Researcher: A tryptophan on one of the target's strands stands out in this site, which also has several acidic side chains and a loop leucine. The target is a peptidase S24/S26A/S26B/S26C domain-containing protein from the Patescibacteria group, and the design is a 63-residue minibinder.

Target: MEQYTTKLRTFFQKHKRMPGYSEMCTLFGFASKNAVAKVVGKLIDAGVVEKDSRGKLVPVALTETVPLLGHIEAGFPSAAEEVALDRISVDELLLGKREKMYLLRVKGLSMVDAGIYEGDLLLVERTCQAKVGDIVVANLDGDWTVKYLREKKGKKYLEAANEDYPDLWPQLSLEIGGVVRSVIRTYGNR

Starting design: SEELLREAEMLQEEYRQYSRETIEKLKTASEEEREELKKEYKKMMKIMMRRQDALMELIAANQ

Predicted starting complex, target first:
């Protein structure tokens, strides 16, 4: 079943449409549409595709995936281990089931010790419910900033991940606009 | 749309300016005046946060 899902995904990414049954015969390597219909039925049962009100196939779970190949030890020569063989959708990994997500581009150096560098993208959940230790997007006395949320003696404040930056204590208010869930950094000009 | 993004930027600048003005007022305020200024500021900031949320939902809906 996985091989047929992969073939459909590849076709959909290339053509931006679902294949017809004749195209699926070629794509799946079947001589008859009856064999295709059986596979399509299983793909519907598995939630990979569905039929719309007109009876046409539409994609449900054809999001691109990449293989998870294991891990590589840093500092010593090692072969990358081809383990299996799980496949991961990057969208599912990063977004999960959260519906109110947005991106911010990082400017400045105040979070470098958290591994957040200028030019990075932050994937932020838009929520006011944050916990101490979260990296938050917050409005402190009218200014938006990204910092650790901290608390001392019942008072919340913001801490940089950089020793050259002072702790920031509210004079007026501290309001949480979001919680940073992921940092995305790409290399090469893509 | 660009109009919604520009509106969000204007909202942020409006409240940044209001925050600066409030801090200046605190420099010469009596203790009683300080408490009233902080109380009013917190109320206005909650309104700003609600307006920001509404703009973000409109921006998301118009993609």
């Amino acid at each position: 079943m996985e091989q047929y899902t992969t073939k459909l995904r590849t076709f959909f990414q290339k053509h931006k449409r679902m294949p017809g049954y004749s195209e699926m015969c070629t794509l799946f390597g079947f001589a008859s549409k009856n064999a295709v219909a059986k596979v399509v039925g299983k793909l519907i049962d598995a939630g990979v595709v569905e039929k719309d009100s007109r009876g046409k196939l539409v994609p449900v779970a054809l999001t691109e995936t990449v293989p998870l190949l294991g891990h590589i030890e840093a500092g010593f020569p090692s072969a990358a281990e081809e383990v299996a063989l799980d496949r991961i959708s990057v969208d599912e990994l990063l977004l999960g089931k959260r519906e109110k997500m947005y991106l911010l581009r990082v400017k400045g150096l105040s979070m470098v010790d958290a591994g957040i560098y200028e030019g990075d993208l932050l994937l932020v959940e838009r929520t006011c419910q944050a916990k101490v230790g979260d990296i938050v997007v917050a409005n402190l006395d009218g200014d938006w900033t990204v910092k650790y949320l901290r608390e001392k003696k019942g008072k919340k404040y913001l801490e940089a991940a950089n020793e050259d930056y002072p702790d920031l204590w509210p004079q007026l208010s501290l309001e949480i606009g979001g919680v940073v869930r992921s940092v995305i950094r790409t290399y090469g000009n893509r | 749309s660009e109009e919604l993004l520009r509106e969000a930027e204007m909202l942020q600048e409006e409240y940044r300016q209001y925050s600066r003005e409030t801090i200046e007022k605190l420099k010469t305020a009596s203790e009683e005046e300080r408490e009233e200024l902080k109380k009013e500021y917190k109320k206005m900031m909650k309104i700003m946060m609600r307006r920001q949320d509404a703009l973000m939902e409109l921006i998301a809906a118009n993609q």

Modeller: That tryptophan is W144. The binder faces the site with two helices, the first carrying Q12 and I23, the second Y41 and E57. All structures and outcomes here are computed, and none has been measured.

Researcher: Take L5->Y with E57->R. The binder's L5 has no steady contact, while E57 forms salt bridges with target K100 and R126. Which way does predicted binding move?

Modeller: It deteriorates, so the start remains the working design. Neither new residue holds a contact, and binder M56 leaves target Y102 and R126. Losing the bridges may contribute, but the substitutions are not separated.

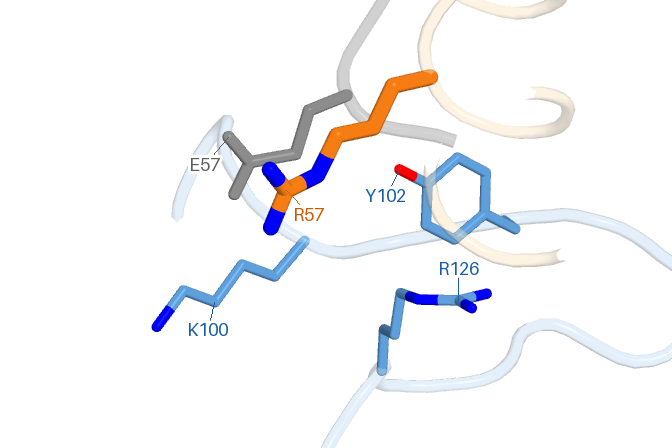
E57->R near target K100, Y102 and R126, with the old side chain gray, the new one orange and target residues blue. In every panel, a dashed line is a polar contact in that particular model; the discussion ignores those that don't recur across predictions.

Researcher: Now E57->R with Q12->N, where the glutamine rests against target W144. What is predicted for complex formation?

Modeller: It is essentially unaffected, and the working design stays. N12 hydrogen-bonds to W144, while R57 sits near the like charges of target K100 and R126. A gain and a loss may cancel, or both may be small.

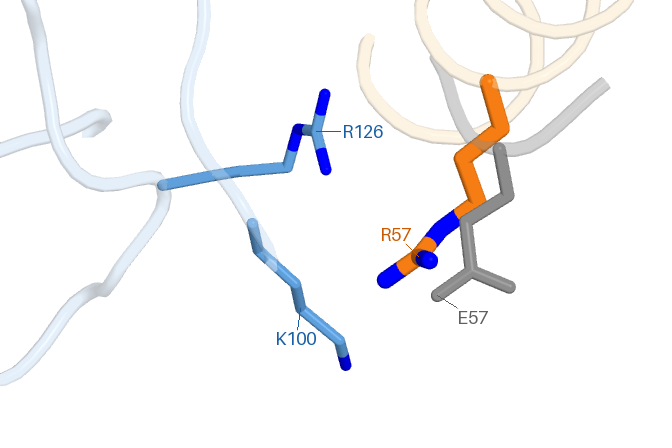
E57->R beside target K100 and R126.

Researcher: Pair E57->R with Q52->H, at a second-helix position with no steady contact. Is the predicted binder stronger or weaker?

Modeller: Weaker, and it is dropped. The variant has no reliable placement on the target, so contacts cannot explain the result.

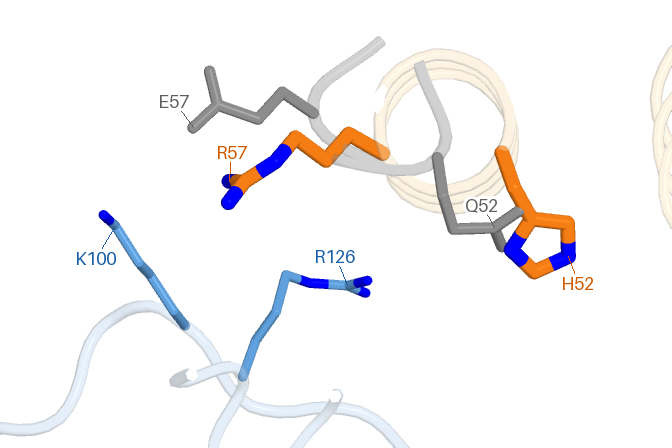
E57->R and Q52->H, with target K100 and R126.

Researcher: Combine Q12->N and Q52->H, leaving E57 alone. Is this variant expected to bind worse?

Modeller: No, better, and it becomes the working design. N12 both hydrogen-bonds to and lies against target W144, and H52 also meets that ring. The tryptophan is now flanked from both helices, which probably helps because its broad indole offers plenty of surface to cover.

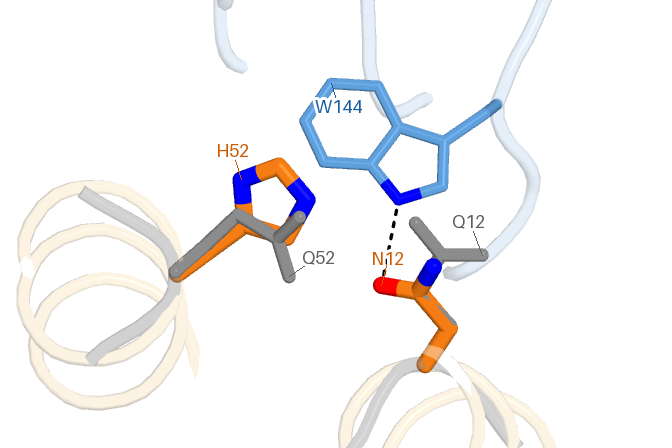
Q12->N and Q52->H around target W144.

Researcher: Next are S19->A and M49->L. The serine now only grazes target D141, G142 and L172, and the methionine lies on W144 and E175. Is the binder likely to be stickier?

Modeller: No, it is predicted to be much less sticky, so neither is kept. Both new residues keep the old contacts, but farther along, binder M56 and E57 lose their packing with R126, and E57 its bridge to K100. Branched leucine may seat the second helix differently from flexible methionine, though alanine could share the blame.

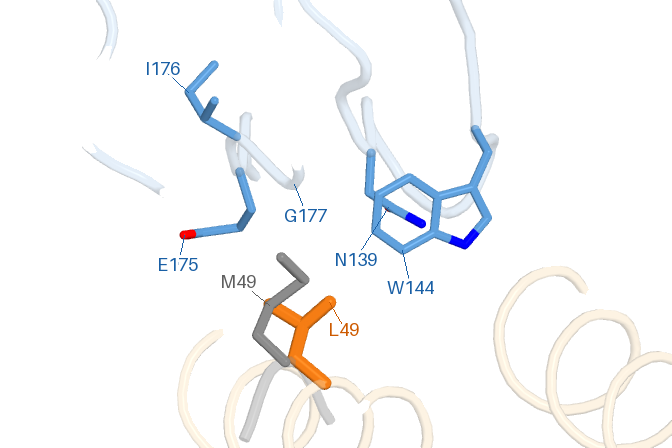
M49->L among target N139, W144, E175, I176 and G177.

Researcher: What about M45->L, which touches target E175, with E57->Q, which neutralizes the partner of K100 and R126? Is that a predicted improvement?

Modeller: No, a large step backward, and it is discarded. L45 still meets E175, but Q57 holds nothing. Binder Y15 gains contact with target N139 and G142, while Y41 loses its hydrogen bond to the G142 backbone. That rearrangement may be part of the cost.

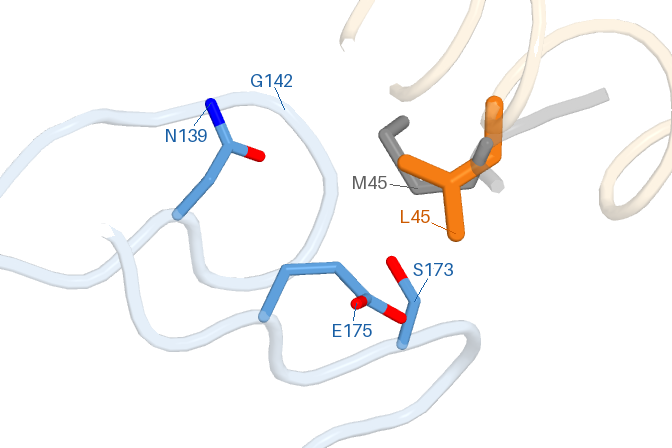
M45->L with target N139, G142, S173 and E175.

Researcher: On the first helix, take Y15->M and I23->L. The tyrosine skims target G142, and the isoleucine rests on L172. Which way does predicted binding go?

Modeller: It improves, and both are carried forward. L23 reaches target Q171 as well as L172, while M15 lightly brushes N139, G142 and W144. Leucine branches farther from the backbone than isoleucine and may cover this loop better, but either substitution could be responsible.

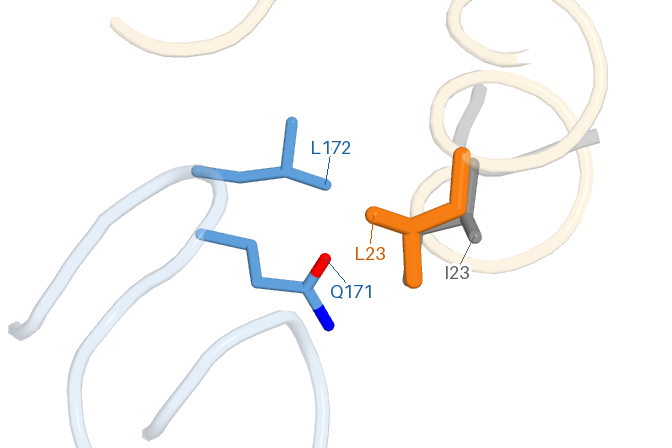
I23->L beside target Q171 and L172.

Researcher: Consider R16->L and S19->I. In this working design, the arginine lies against target D143, and the serine hydrogen-bonds to the backbone of D141 and G142. How does complex formation fare?

Modeller: It is predicted to be strongly disfavoured, so both are dropped. No dependable pose emerges. Isoleucine cannot make serine's side-chain hydrogen bonds and may crowd the loop, while leucine removes a positive charge beside an aspartate.

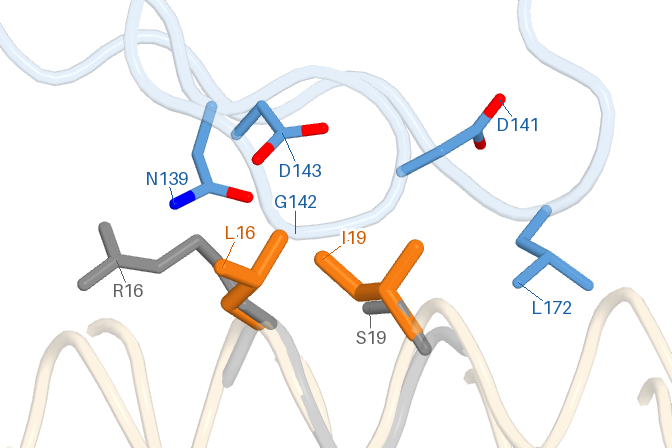
S19->I and R16->L laid onto the earlier design's pose, with target N139, D141, G142, D143 and L172.

Researcher: Now S19->G, K39->A, K42->Q and L58->Q. The serine has those same hydrogen bonds, K42 grazes target L172 and S173, and K39 and L58 have no steady partner. Stronger or weaker in the prediction?

Modeller: Stronger, and all four enter the working design. G19 only brushes the target, and A39 and Q58 hold no contact, but Q42 hydrogen-bonds to the L172 backbone. Binder R16 gains a backbone-to-backbone hydrogen bond with G142, M15 settles on W144, and Y41 on D141. Glycine may let the helix approach more closely, although no substitution can be credited alone.

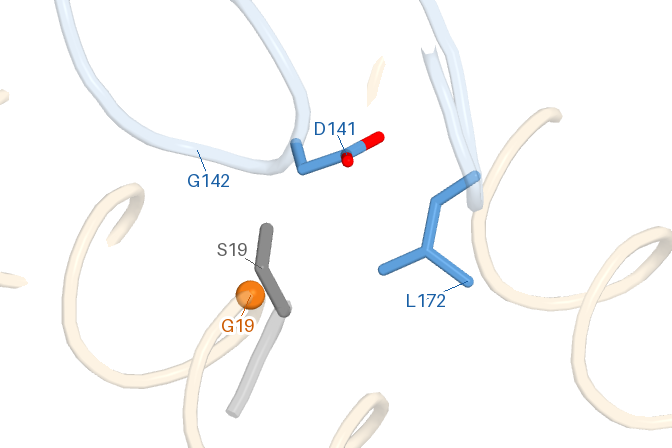
S19->G facing target D141, G142 and L172.

Researcher: Take R16->E and T22->K. R16 meets target G142 and D143, and T22 rests on L172. Is the variant expected to bind worse?

Modeller: Yes, far worse, and it is set aside. Its position on the target is uncertain. Plausibly, glutamate is repelled by D143, and a long, charged lysine is a poor neighbour for L172.

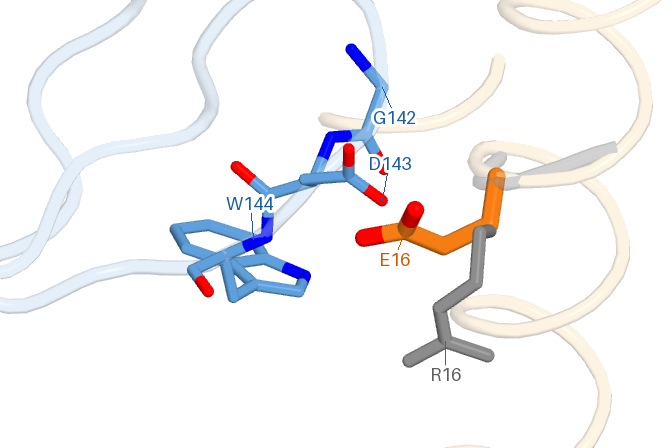
R16->E laid onto the earlier design's pose, with target G142, D143 and W144.

Researcher: R20->K and R50->E change one arginine on each helix, neither in steady contact with the target. Is the binder likely to be stickier?

Modeller: No, its predicted grip is about unchanged, and the working design stays. The new residues make no contact either, which probably explains why even a charge reversal is tolerated.

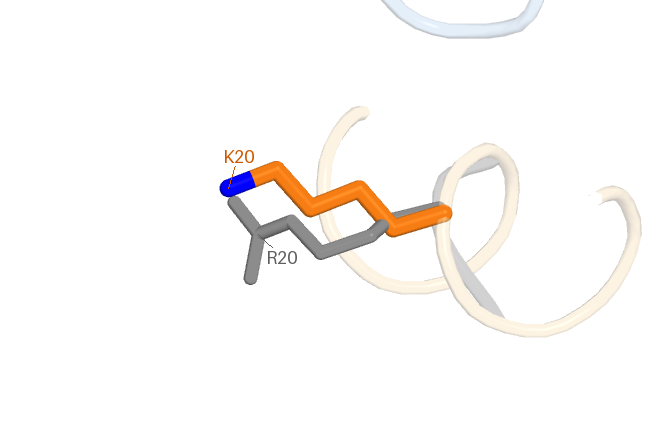
R20->K, with no target residue close enough to draw.

Researcher: Consider L23->I, L26->M, Y41->M and M49->R. L23 covers target Q171 and L172, L26 skims L172, and M49 lies on W144 and E175. Y41 touches D141, L172 and S173 and hydrogen-bonds to G142. Is this a predicted improvement?

Modeller: No, a major setback, and none is kept. The variant has no trustworthy pose. Methionine lacks the tyrosine's ring and hydroxyl, and arginine brings charge into a packed spot, but the causes cannot be disentangled.

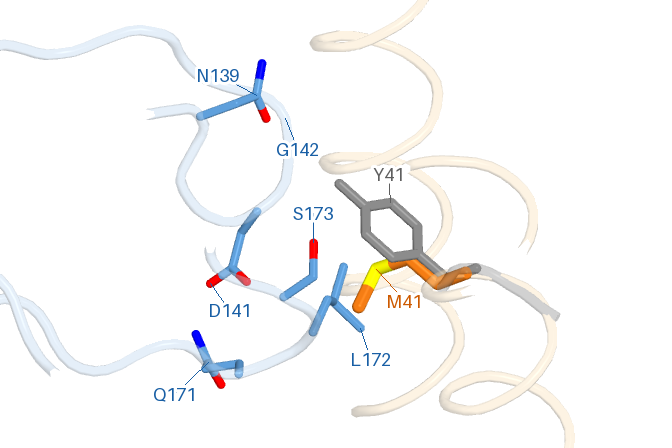
Y41->M laid onto the earlier design's pose, with target N139, D141, G142, Q171, L172 and S173.

Researcher: Pair M49->L, again at W144 and E175, with D53->N, where the aspartate forms a salt bridge with target R126. What happens to predicted binding?

Modeller: It deteriorates, so the working design stands. L49 keeps both contacts and adds target N139, but N53 hardly reaches R126. The lost charge pair is a likely cost, though both variants containing L49 fall behind.

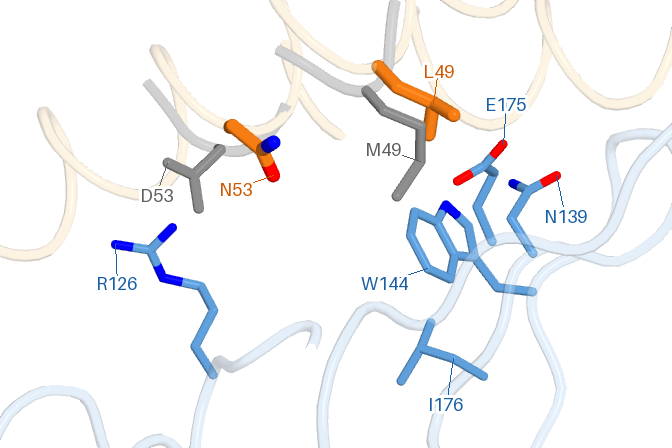
M49->L and D53->N with target R126, N139, W144, E175 and I176.

Researcher: On the second helix, take K38->E, Y41->H, M45->G and M56->K. K38 grazes target Q171 and L172, Y41 spans both loops, M45 now brushes N139, G142, S173 and E175, and M56 leans on R126. What is predicted for the complex?

Modeller: Its formation is strongly disfavoured, and the variant is dropped. No arrangement is predicted with confidence. Histidine is shorter than tyrosine, glycine can destabilize a helix, and lysine would face a positive arginine, so any of these could matter.

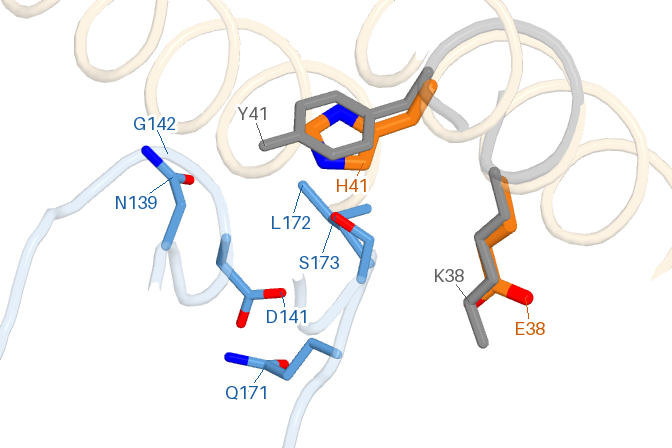
Y41->H and K38->E laid onto the earlier design's pose, with target N139, D141, G142, Q171, L172 and S173.

Researcher: Now M45->L, H52->I, D53->Y and E57->R. M45 has those light contacts, H52 rests on target W144, and both acids bridge to R126. Is the predicted binder stronger or weaker?

Modeller: Much weaker, and it is not kept. L45 touches only lightly, I52 leaves W144, and binder M49 loses E175. Y53 lies against R126, with R57 bringing a like charge nearby. Giving up both bridges and a tryptophan contact together is probably costly.

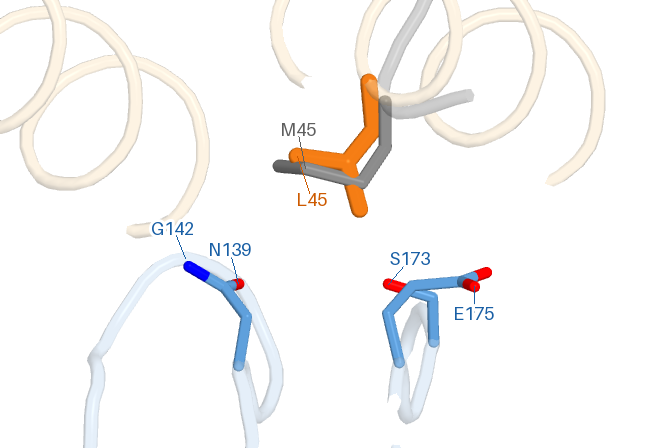
M45->L near target N139, G142, S173 and E175.

Researcher: Take E57->R, at that R126 bridge, with M44->Q, which has no steady contact. Is this expected to bind worse?

Modeller: No, about equally, and the working design stays. Q44 has no partner, and R57 lies against target R126 despite their like charges. With binder D53 still present, the E57 bridge appears dispensable.

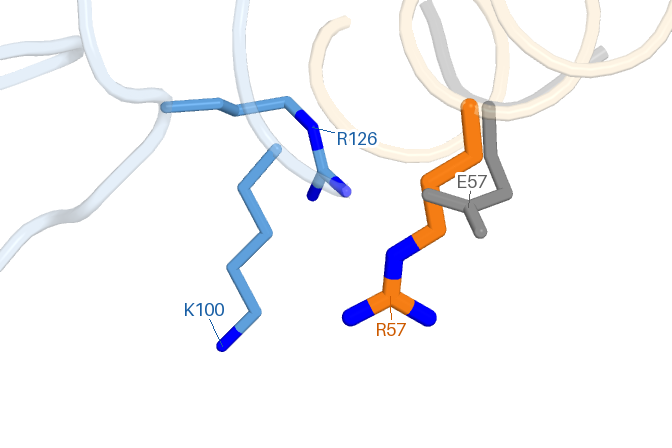
E57->R near target K100 and R126.

Researcher: What about M44->Q with A54->E, where neither old residue holds the target? Is the binder likely to be stickier?

Modeller: No, the prediction is about level, so neither is adopted. Both positions stay off the interface, which likely explains it. Binder K46 gains contact with target E175, to no evident benefit.

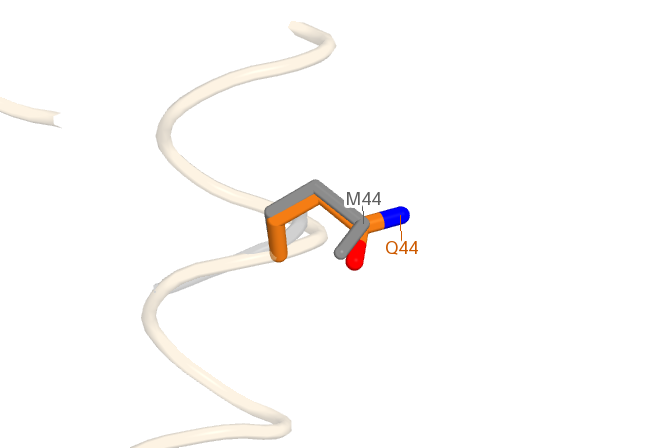
M44->Q, with no target residue near enough to show.

Researcher: Combine R16->L, at target G142 and D143, with H52->I, at W144. Is that a predicted improvement?

Modeller: No, a large step backward, and both are dropped. L16 retains the backbone hydrogen bond and the D143 contact, but I52 again fails to hold W144. The missing ring contact, the missing positive charge or both may be responsible.

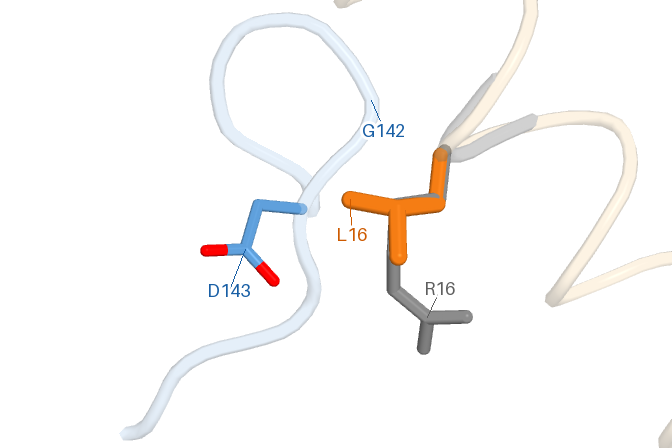
R16->L beside target G142 and D143.

Researcher: Which design is best overall?

Modeller: The one carrying Q12->N, Y15->M, S19->G, I23->L, K39->A, K42->Q, Q52->H and L58->Q. It is predicted to bind far better than the start, with a confidently modelled interface.

Final design: SEELLREAEMLNEEMRQYGRETLEKLKTASEEEREELKAEYQKMMKIMMRRHDALMEQIAANQ

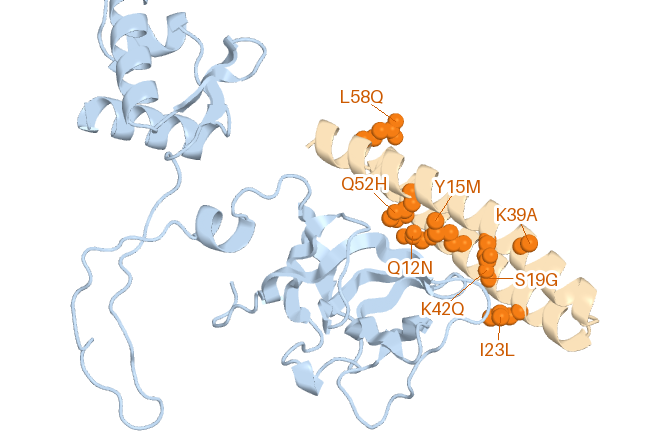
The whole final complex, with the target pale blue, the binder pale orange and side chains that differ from the start as orange spheres.

Researcher: So what does this target want from a binder?

Modeller: The predictions favour surrounding target W144 with a short hydrogen-bonding amide at binder position 12, flexible methionines at 15 and 49, and a histidine ring at 52. Against the target's D141 to D143 loop, they favour arginine at 16, glycine at 19 and tyrosine at 41, whose ring also reaches L172. That leucine is further held by binder T22, L23 and a backbone hydrogen bond from Q42. Target R126 suits an acid at 53 and methionine at 56, while the acid at 57 seems optional.

They argue against leucine or glutamate at 16, isoleucine at 19 or 52, replacing Y41, M45 or M49, and removing both acids near R126. These substitutions all come in combinations, so each warning is an inference. Binder positions 20, 44, 50 and 54, off the interface, appear tolerant of change.